# Minibinder variants against Gemmiger RuvC

The target is the crossover junction endodeoxyribonuclease RuvC from Gemmiger.

Target sequence: MRVLGIDPGYAIVGWGVVEYISNRFAPIGYGAVITEKDTPFEQRLVEIYESVFDICKRYQPEALSIEKLYYQHNQTTVIGVAEARGVILLAAAQCGVPIYEYTPMQVKQAITGYGKAVKKQIQEMTRIMLHLESVPKPDDTADALGMAIAHCHCSRSRLMGTPVS

Starting binder sequence: ENVYKIKNSDDVKKVIDKELSEIPLLPHTNLFLRFQYKGGKKEAKKIIKEISEYLKKKYDLDAQIGLIYKGDNLINIVISLKLKQ

Here is the predicted structure of the unmutated complex.
Amino acid sequence: MRVLGIDPGYAIVGWGVVEYISNRFAPIGYGAVITEKDTPFEQRLVEIYESVFDICKRYQPEALSIEKLYYQHNQTTVIGVAEARGVILLAAAQCGVPIYEYTPMQVKQAITGYGKAVKKQIQEMTRIMLHLESVPKPDDTADALGMAIAHCHCSRSRLMGTPVS
Amino acid sequence: ENVYKIKNSDDVKKVIDKELSEIPLLPHTNLFLRFQYKGGKKEAKKIIKEISEYLKKKYDLDAQIGLIYKGDNLINIVISLKLKQ
């Protein structure tokens, strides 16, 4: 299966495409969409939309994997991330890509086998699972690859994520 | 994914040999295996050393190995194998 993982934001959007079959991984492509703070916010959303749309068209993933959004702290920051997340979901939906969301615990369990794993452990395990020489930078890219792996492991198990739609 | 419960390095060797005999590695893919070991850190590191030596002797592969300490004497041993360039 081919899965697009997303680490949402509006300054930096991490993305990673992974192919997985029978204990075999291939990192197909990964990177970050970086928008400039001096760009009007609505134009930053256009850049995110167009980038995610192009990624979906280029790689034709069968699923998009994204972390579940929480309503806790920094309401201003959360609102901006939620707006960027909405644009990402729109781009994927228009490309016909099913969207799945995972909790932080589901991701930790799927990647490390340990629900209390710390971020550095998750990133190092992502590196090993994809057989990379180093943890990708920026951290958002590594986190997005982790989201893709989480879906690869959960989609055929009892830990399957929740469909957004 | 399957997490293989193991007692020693021989259990790991059997799984590696089986997986590689069933589906050959391709240049752009890896084989990723996860094992659960019930025991201490020193014993797990000995298992890793034995597996590293076994892989070097039997296969010409690039190997990455990691440990996750889960507490309560549970350790995950993870192995990623890929063709050398």

All structures and outcomes here are computed predictions, and none has been tested experimentally.

Variant 1. The binder replacements p.Asn30Glu and p.Tyr69Ile make the modelled interaction much weaker than in the starting design, the current lead. Asn30, in the binder's first strand, pairs backbone to backbone with target Phe25, also hydrogen-bonds to the main chain of Met129 and rests against His131. Tyr69, in the second strand, only grazes target Tyr114. The variant has no reliable placement on the target. A charge may be unwelcome at position 30, but either replacement could be responsible.

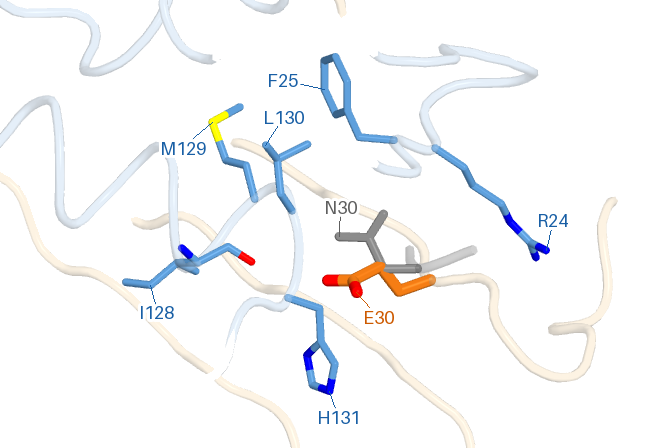
Binder p.Asn30Glu near target Phe25, Met129 and His131, with the old side chain gray, the new one orange and target residues blue. Each close-up shows one of several predicted models, with close polar atoms joined by dashes; only those that persist from model to model count as bonds in the text.

Variant 2. Together, p.Glu19Arg and p.Ile23Ala are expected to reduce affinity sharply. In the current lead, Glu19 of the binder's helix forms a salt bridge with target Arg24, and Ile23 in the next loop packs against that arginine. The variant cannot be placed with confidence. Charge repulsion and lost packing are both plausible causes.

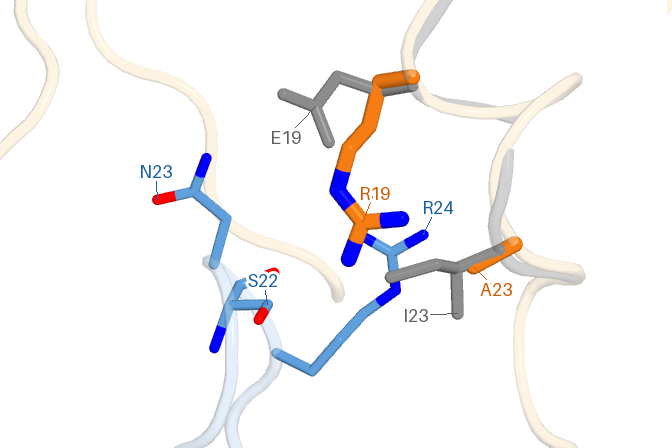
Binder p.Glu19Arg and p.Ile23Ala beside target Asn23 and Arg24, with the variant superimposed on the earlier design's pose.

Variant 3. With p.Ile23Asp and p.Arg34Ser, the predicted effect is about neutral. Binder Asp23 keeps the backbone hydrogen bond to target Arg24 but gives up the packing. In the first strand, Arg34 reaches the main chain of target Ala110 and Ile111 and lies against Thr112, whereas serine makes no lasting contact. Both original side chains seem dispensable here, though the pair is not adopted.

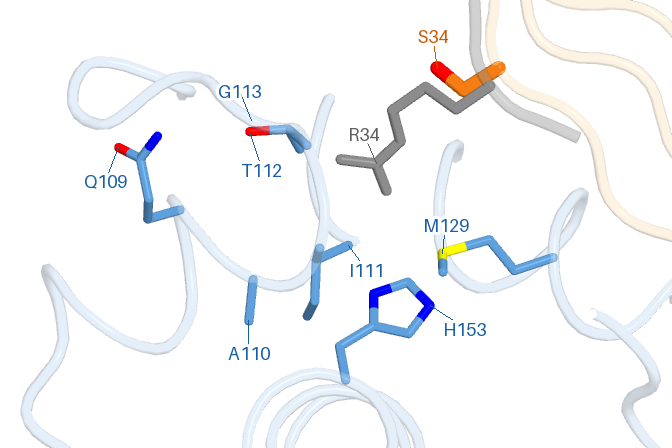
Binder p.Arg34Ser near target Ala110, Ile111 and Thr112.

Variant 4. The replacement p.Asn30Pro has a strongly negative predicted effect. No dependable complex emerges. Proline lacks an amide hydrogen and constrains the backbone, so it probably disrupts the strand pairing between binder position 30 and target Phe25.

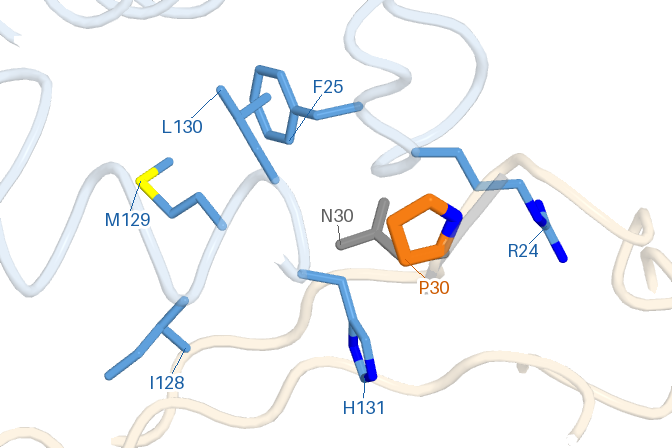
Binder p.Asn30Pro near target Phe25, Met129 and His131.

Variant 5. With p.Leu25Gln, the modelled interaction gets far weaker. Leu25, in a binder loop, only brushes target Arg24, yet the variant's placement is uncertain. So light a contact does not explain the loss; the leucine may help hold the loop in shape.

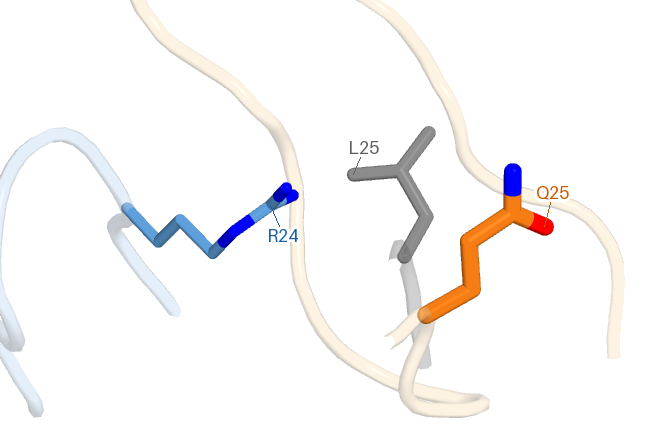
Binder p.Leu25Gln beside target Arg24.

Variant 6. The replacement p.Lys82His is expected to reduce affinity. Lys82, in the binder's third strand, packs against target His131, and with histidine there the binding mode is unresolved. A long, flexible, positively charged side chain may suit this spot better than a ring.

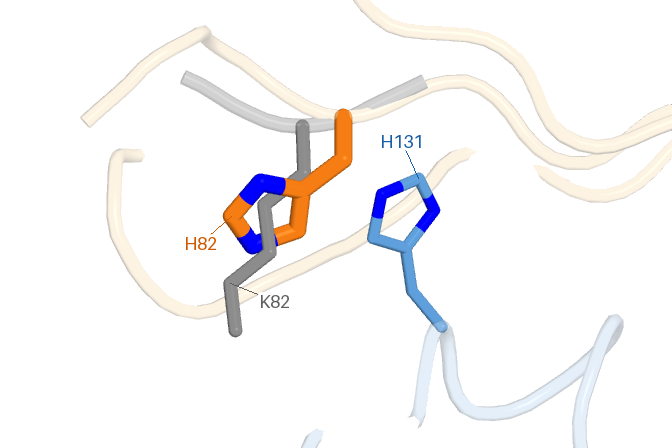
Binder p.Lys82His beside target His131.

Variant 7. With p.Thr29Gln, the modelled interaction gets much stronger. Thr29, in the loop before the binder's first strand, makes only glancing contact with target Phe25 and Ala26. The longer glutamine packs against target Arg24, which plausibly steadies this end of the interface. Binder Glu19 also gains a hydrogen bond to target Asn23, and Arg34 gains one to the Thr112 backbone. Binder Asn30 now touches target Leu130 and loses its side-chain bond to Phe25, while staying paired through the backbone. This variant becomes the current lead.

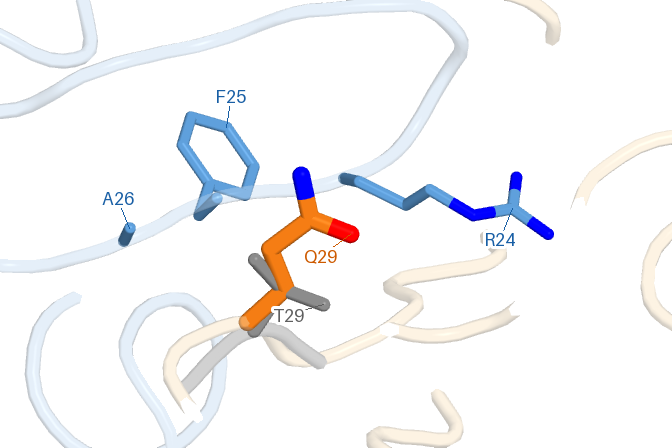
Binder p.Thr29Gln near target Arg24, Phe25 and Ala26.

Variant 8. For p.Glu1Gly, the predicted effect is negative. The binder's N-terminal glutamate hydrogen-bonds to and packs against target His153, while glycine merely skims Tyr20, Asn23 and His153. Binder Arg34 also shifts a hydrogen bond from target Thr112 to Ala110. The glutamate appears to be a useful tether.

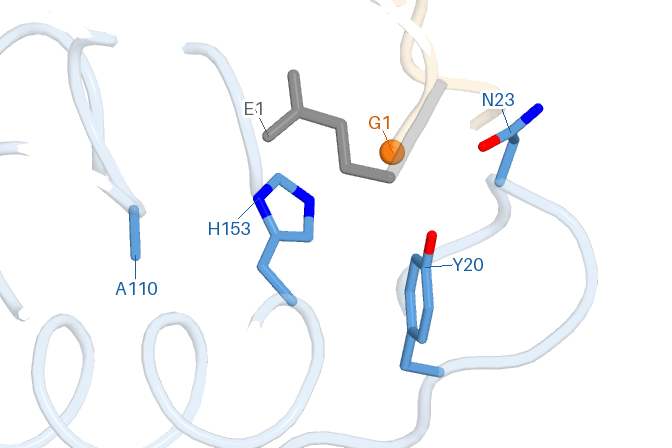
Binder p.Glu1Gly near target Tyr20, Asn23 and His153.

Variant 9. The replacement p.Lys70Arg leaves predicted affinity essentially unchanged. In the binder's second strand, arginine lies against target Tyr114 as lysine does, but misses the hydrogen bond to the Gly113 backbone. That bond seems to matter little, and the current lead keeps lysine.

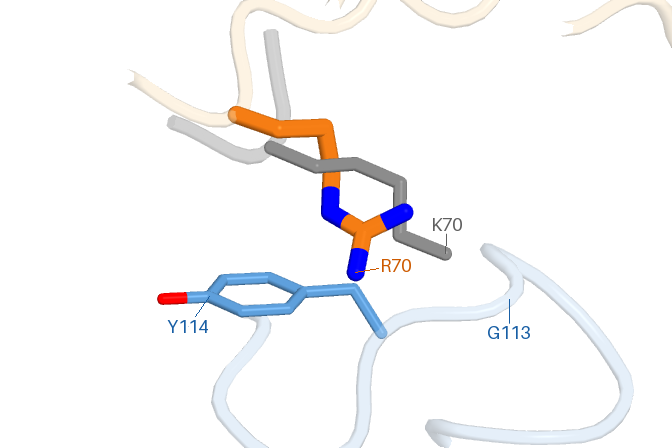
Binder p.Lys70Arg beside target Gly113 and Tyr114.

Variant 10. With p.Leu31Met, the modelled interaction stays about as strong. Leu31, in the binder's first strand, packs against target Asn23 and Arg24, and methionine keeps only the Arg24 contact. Among other shifts, binder Glu19 loses its salt bridge while Tyr69 gains a backbone hydrogen bond to target Gln121. A flexible hydrophobic side chain seems tolerated, but it is not carried forward.

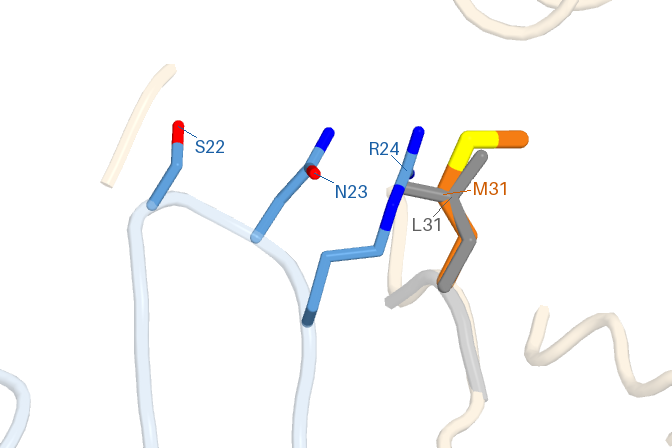
Binder p.Leu31Met beside target Asn23 and Arg24.

Variant 11. Combining p.Ile23Asp and p.Leu31Phe gives a strongly negative predicted effect. Binder Phe31 still packs against target Asn23 and Arg24, and Asp23 forms a salt bridge with Arg24. Binder Glu19, however, loses its bonds to both target residues. Since Asp23 is tolerated in variant 3, the bulky ring is a suspect, although the different backgrounds leave this open.

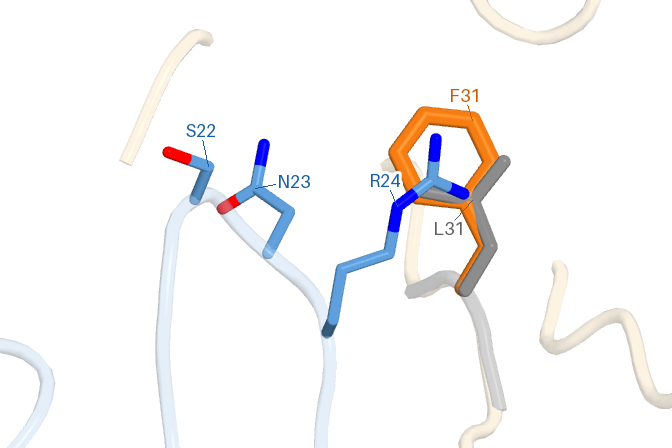
Binder p.Leu31Phe beside target Asn23 and Arg24.

Variant 12. The pair p.Ser9Ala and p.Asn30Gly is expected to reduce affinity greatly. Binder position 9, in the helix, has no persistent target contact either way. Gly30 stays paired with target Phe25 but loses the contacts with Met129, Leu130 and His131. Binder Glu1 also leaves target His153, and Phe32 leaves Met125. Glycine may loosen the strand, though a contribution from Ala9 cannot be excluded.

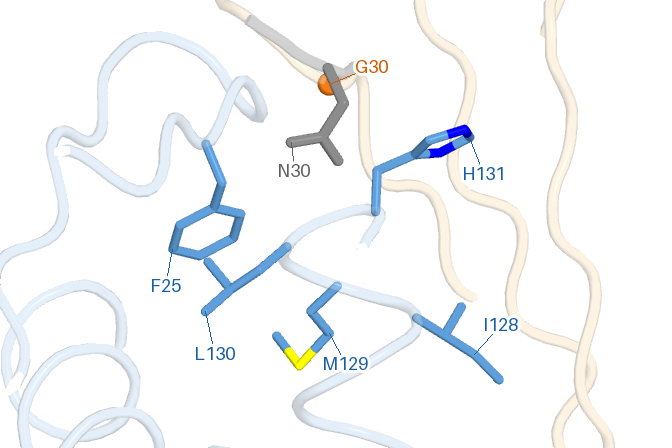
Binder p.Asn30Gly near target Phe25, Met129, Leu130 and His131.

Variant 13. With p.Asn2Leu and p.Lys82Leu, the modelled interaction weakens a great deal. Near the binder's N terminus, Leu2 loses a faint contact with target Asn23, while Leu82 packs against target His131 just as lysine does. The contacts do not account for the drop. Both replacements make polar positions hydrophobic, and their effects cannot be separated.

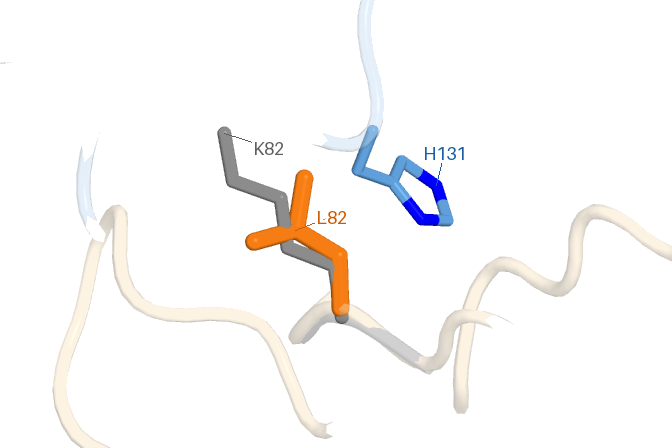
Binder p.Lys82Leu beside target His131.

Variant 14. For p.Glu19Tyr, the predicted effect is strongly negative. In the current lead, binder Glu19 hydrogen-bonds to target Asn23 and holds Arg24 through both a backbone hydrogen bond and a salt bridge. The tyrosine variant finds no convincing position on the target, probably because a large neutral ring cannot stand in for the carboxylate.

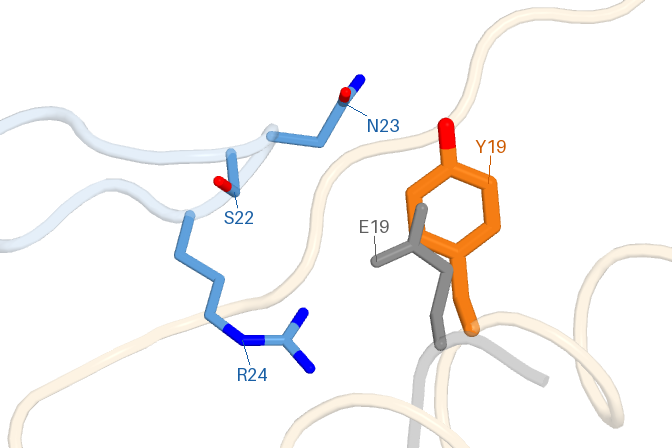
Binder p.Glu19Tyr near target Asn23 and Arg24.

Variant 15. Together, p.Asn30Ala and p.Ile68Leu are expected to enhance affinity. Binder Ala30 keeps the pairing with target Phe25 and the packing against His131, while giving up Met129 and Leu130. Leu68, in the second strand, covers target Thr112 and Met125 as isoleucine does, and binder His28 now packs against target Ala26. Alanine may offer enough side chain without glycine's flexibility, or leucine may fit more snugly; neither can be credited alone. Both join Gln29 in the current lead.

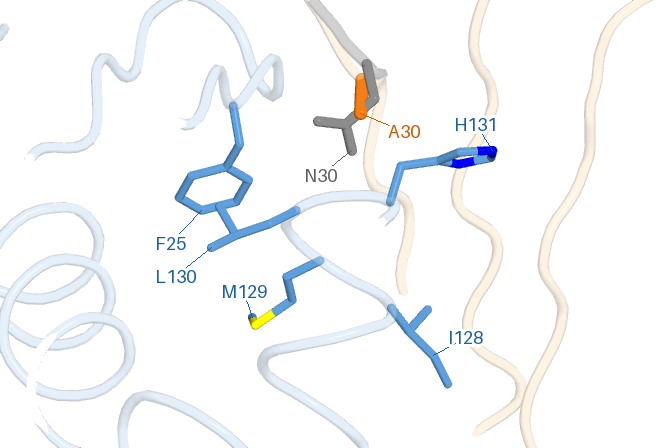
Binder p.Asn30Ala near target Phe25, Met129, Leu130 and His131.

Variant 16. With p.Leu31Tyr and p.Ala63Phe, the modelled interaction gets weaker. Binder Tyr31 retains the packing against target Asn23 and Arg24, and second-strand position 63 still only grazes target His131. Binder Glu19 loses its bonds to Asn23 and Arg24, and new contacts elsewhere, such as binder Leu68 with target Gln121, do not appear to compensate. The echo of variant 11 suggests that a ring at position 31 displaces Glu19, although Phe63 may also contribute.

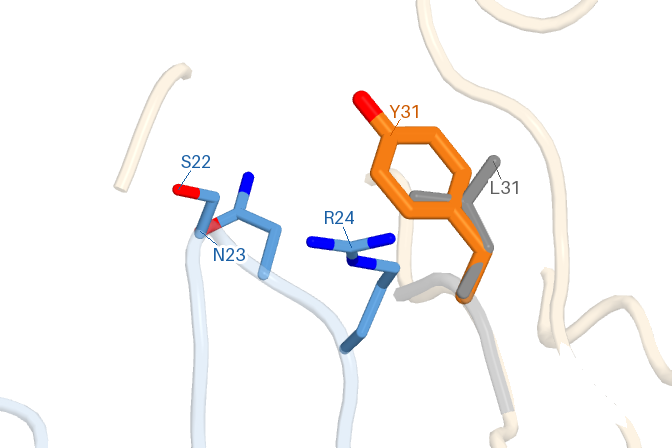
Binder p.Leu31Tyr beside target Asn23 and Arg24.

Variant 17. The replacement p.Glu19Ile is expected to reduce affinity severely. The variant has no trustworthy binding mode. Isoleucine cannot reproduce the glutamate's side-chain bonds to target Asn23 and Arg24, which supports the inference that this position needs an acidic group.

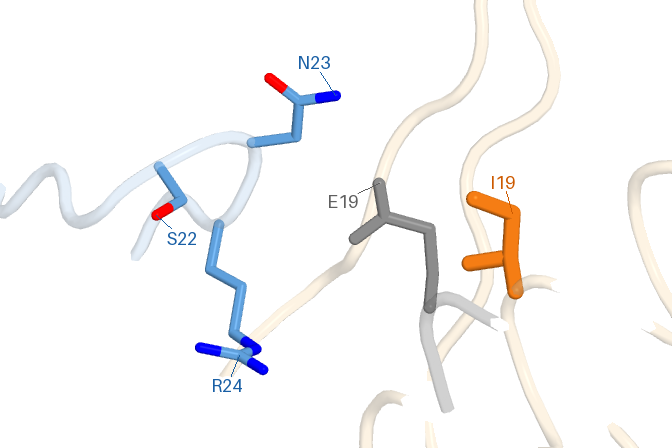
Binder p.Glu19Ile near target Asn23 and Arg24.

Variant 18. For p.Asn73Gly, the predicted effect is negligible. This binder loop position has no stable contact with the target before or after, which probably explains the indifference. The current lead stands.

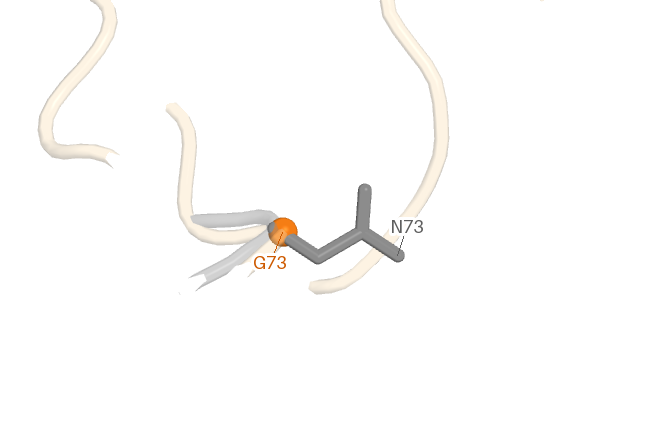
Binder p.Asn73Gly, with no target residue close enough to be drawn.

The best design overall is variant 15, carrying p.Thr29Gln, p.Asn30Ala and p.Ile68Leu. Its interface is modelled with confidence, and its predicted interaction is much stronger than that of the starting design.

Final binder sequence: ENVYKIKNSDDVKKVIDKELSEIPLLPHQALFLRFQYKGGKKEAKKIIKEISEYLKKKYDLDAQIGLLYKGDNLINIVISLKLKQ

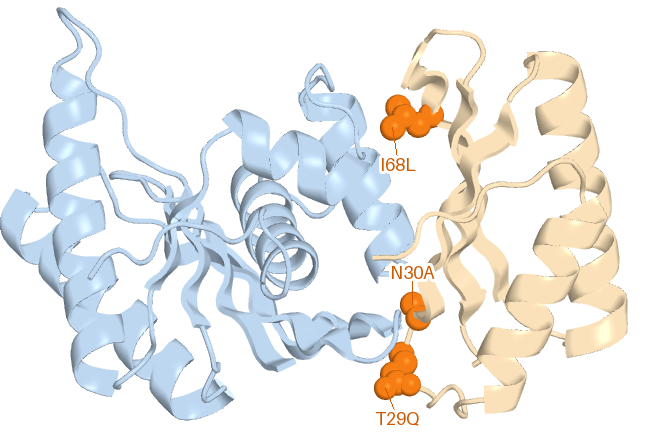
The final complex, with the target pale blue, the binder pale orange and side chains that differ from the start shown as orange spheres.

The predictions favor a binder whose first strand pairs with target Asn23 and Phe25 through the backbones of positions 32 and 30. Position 30 works as alanine or asparagine, while proline fares badly, as do the variants containing glycine or glutamate there. Around target Arg24, the favored binder residues are an acidic Glu19, a hydrophobic Leu25, Gln29 with its longer reach, and a nonaromatic Leu31 or Met31.

Beside this strand, binder Phe32, Leu68 and Val78 cover the target's hydrophobic Phe25, Met125, Ile128 and Met129. Binder Asp62, Gln64 and Ser80 supply hydrogen bonds around target Arg127 and His131. Of these positions only 68 is varied, so the roles of the rest are read from the modelled structure. At the margins, the predictions favor keeping binder Glu1 against target His153 and Lys82 against His131, while positions 34, 70 and 73 appear more forgiving. The main things to avoid are removing the acid at position 19, making position 25 polar, distorting the strand at position 30 and, less certainly, placing an aromatic ring at position 31.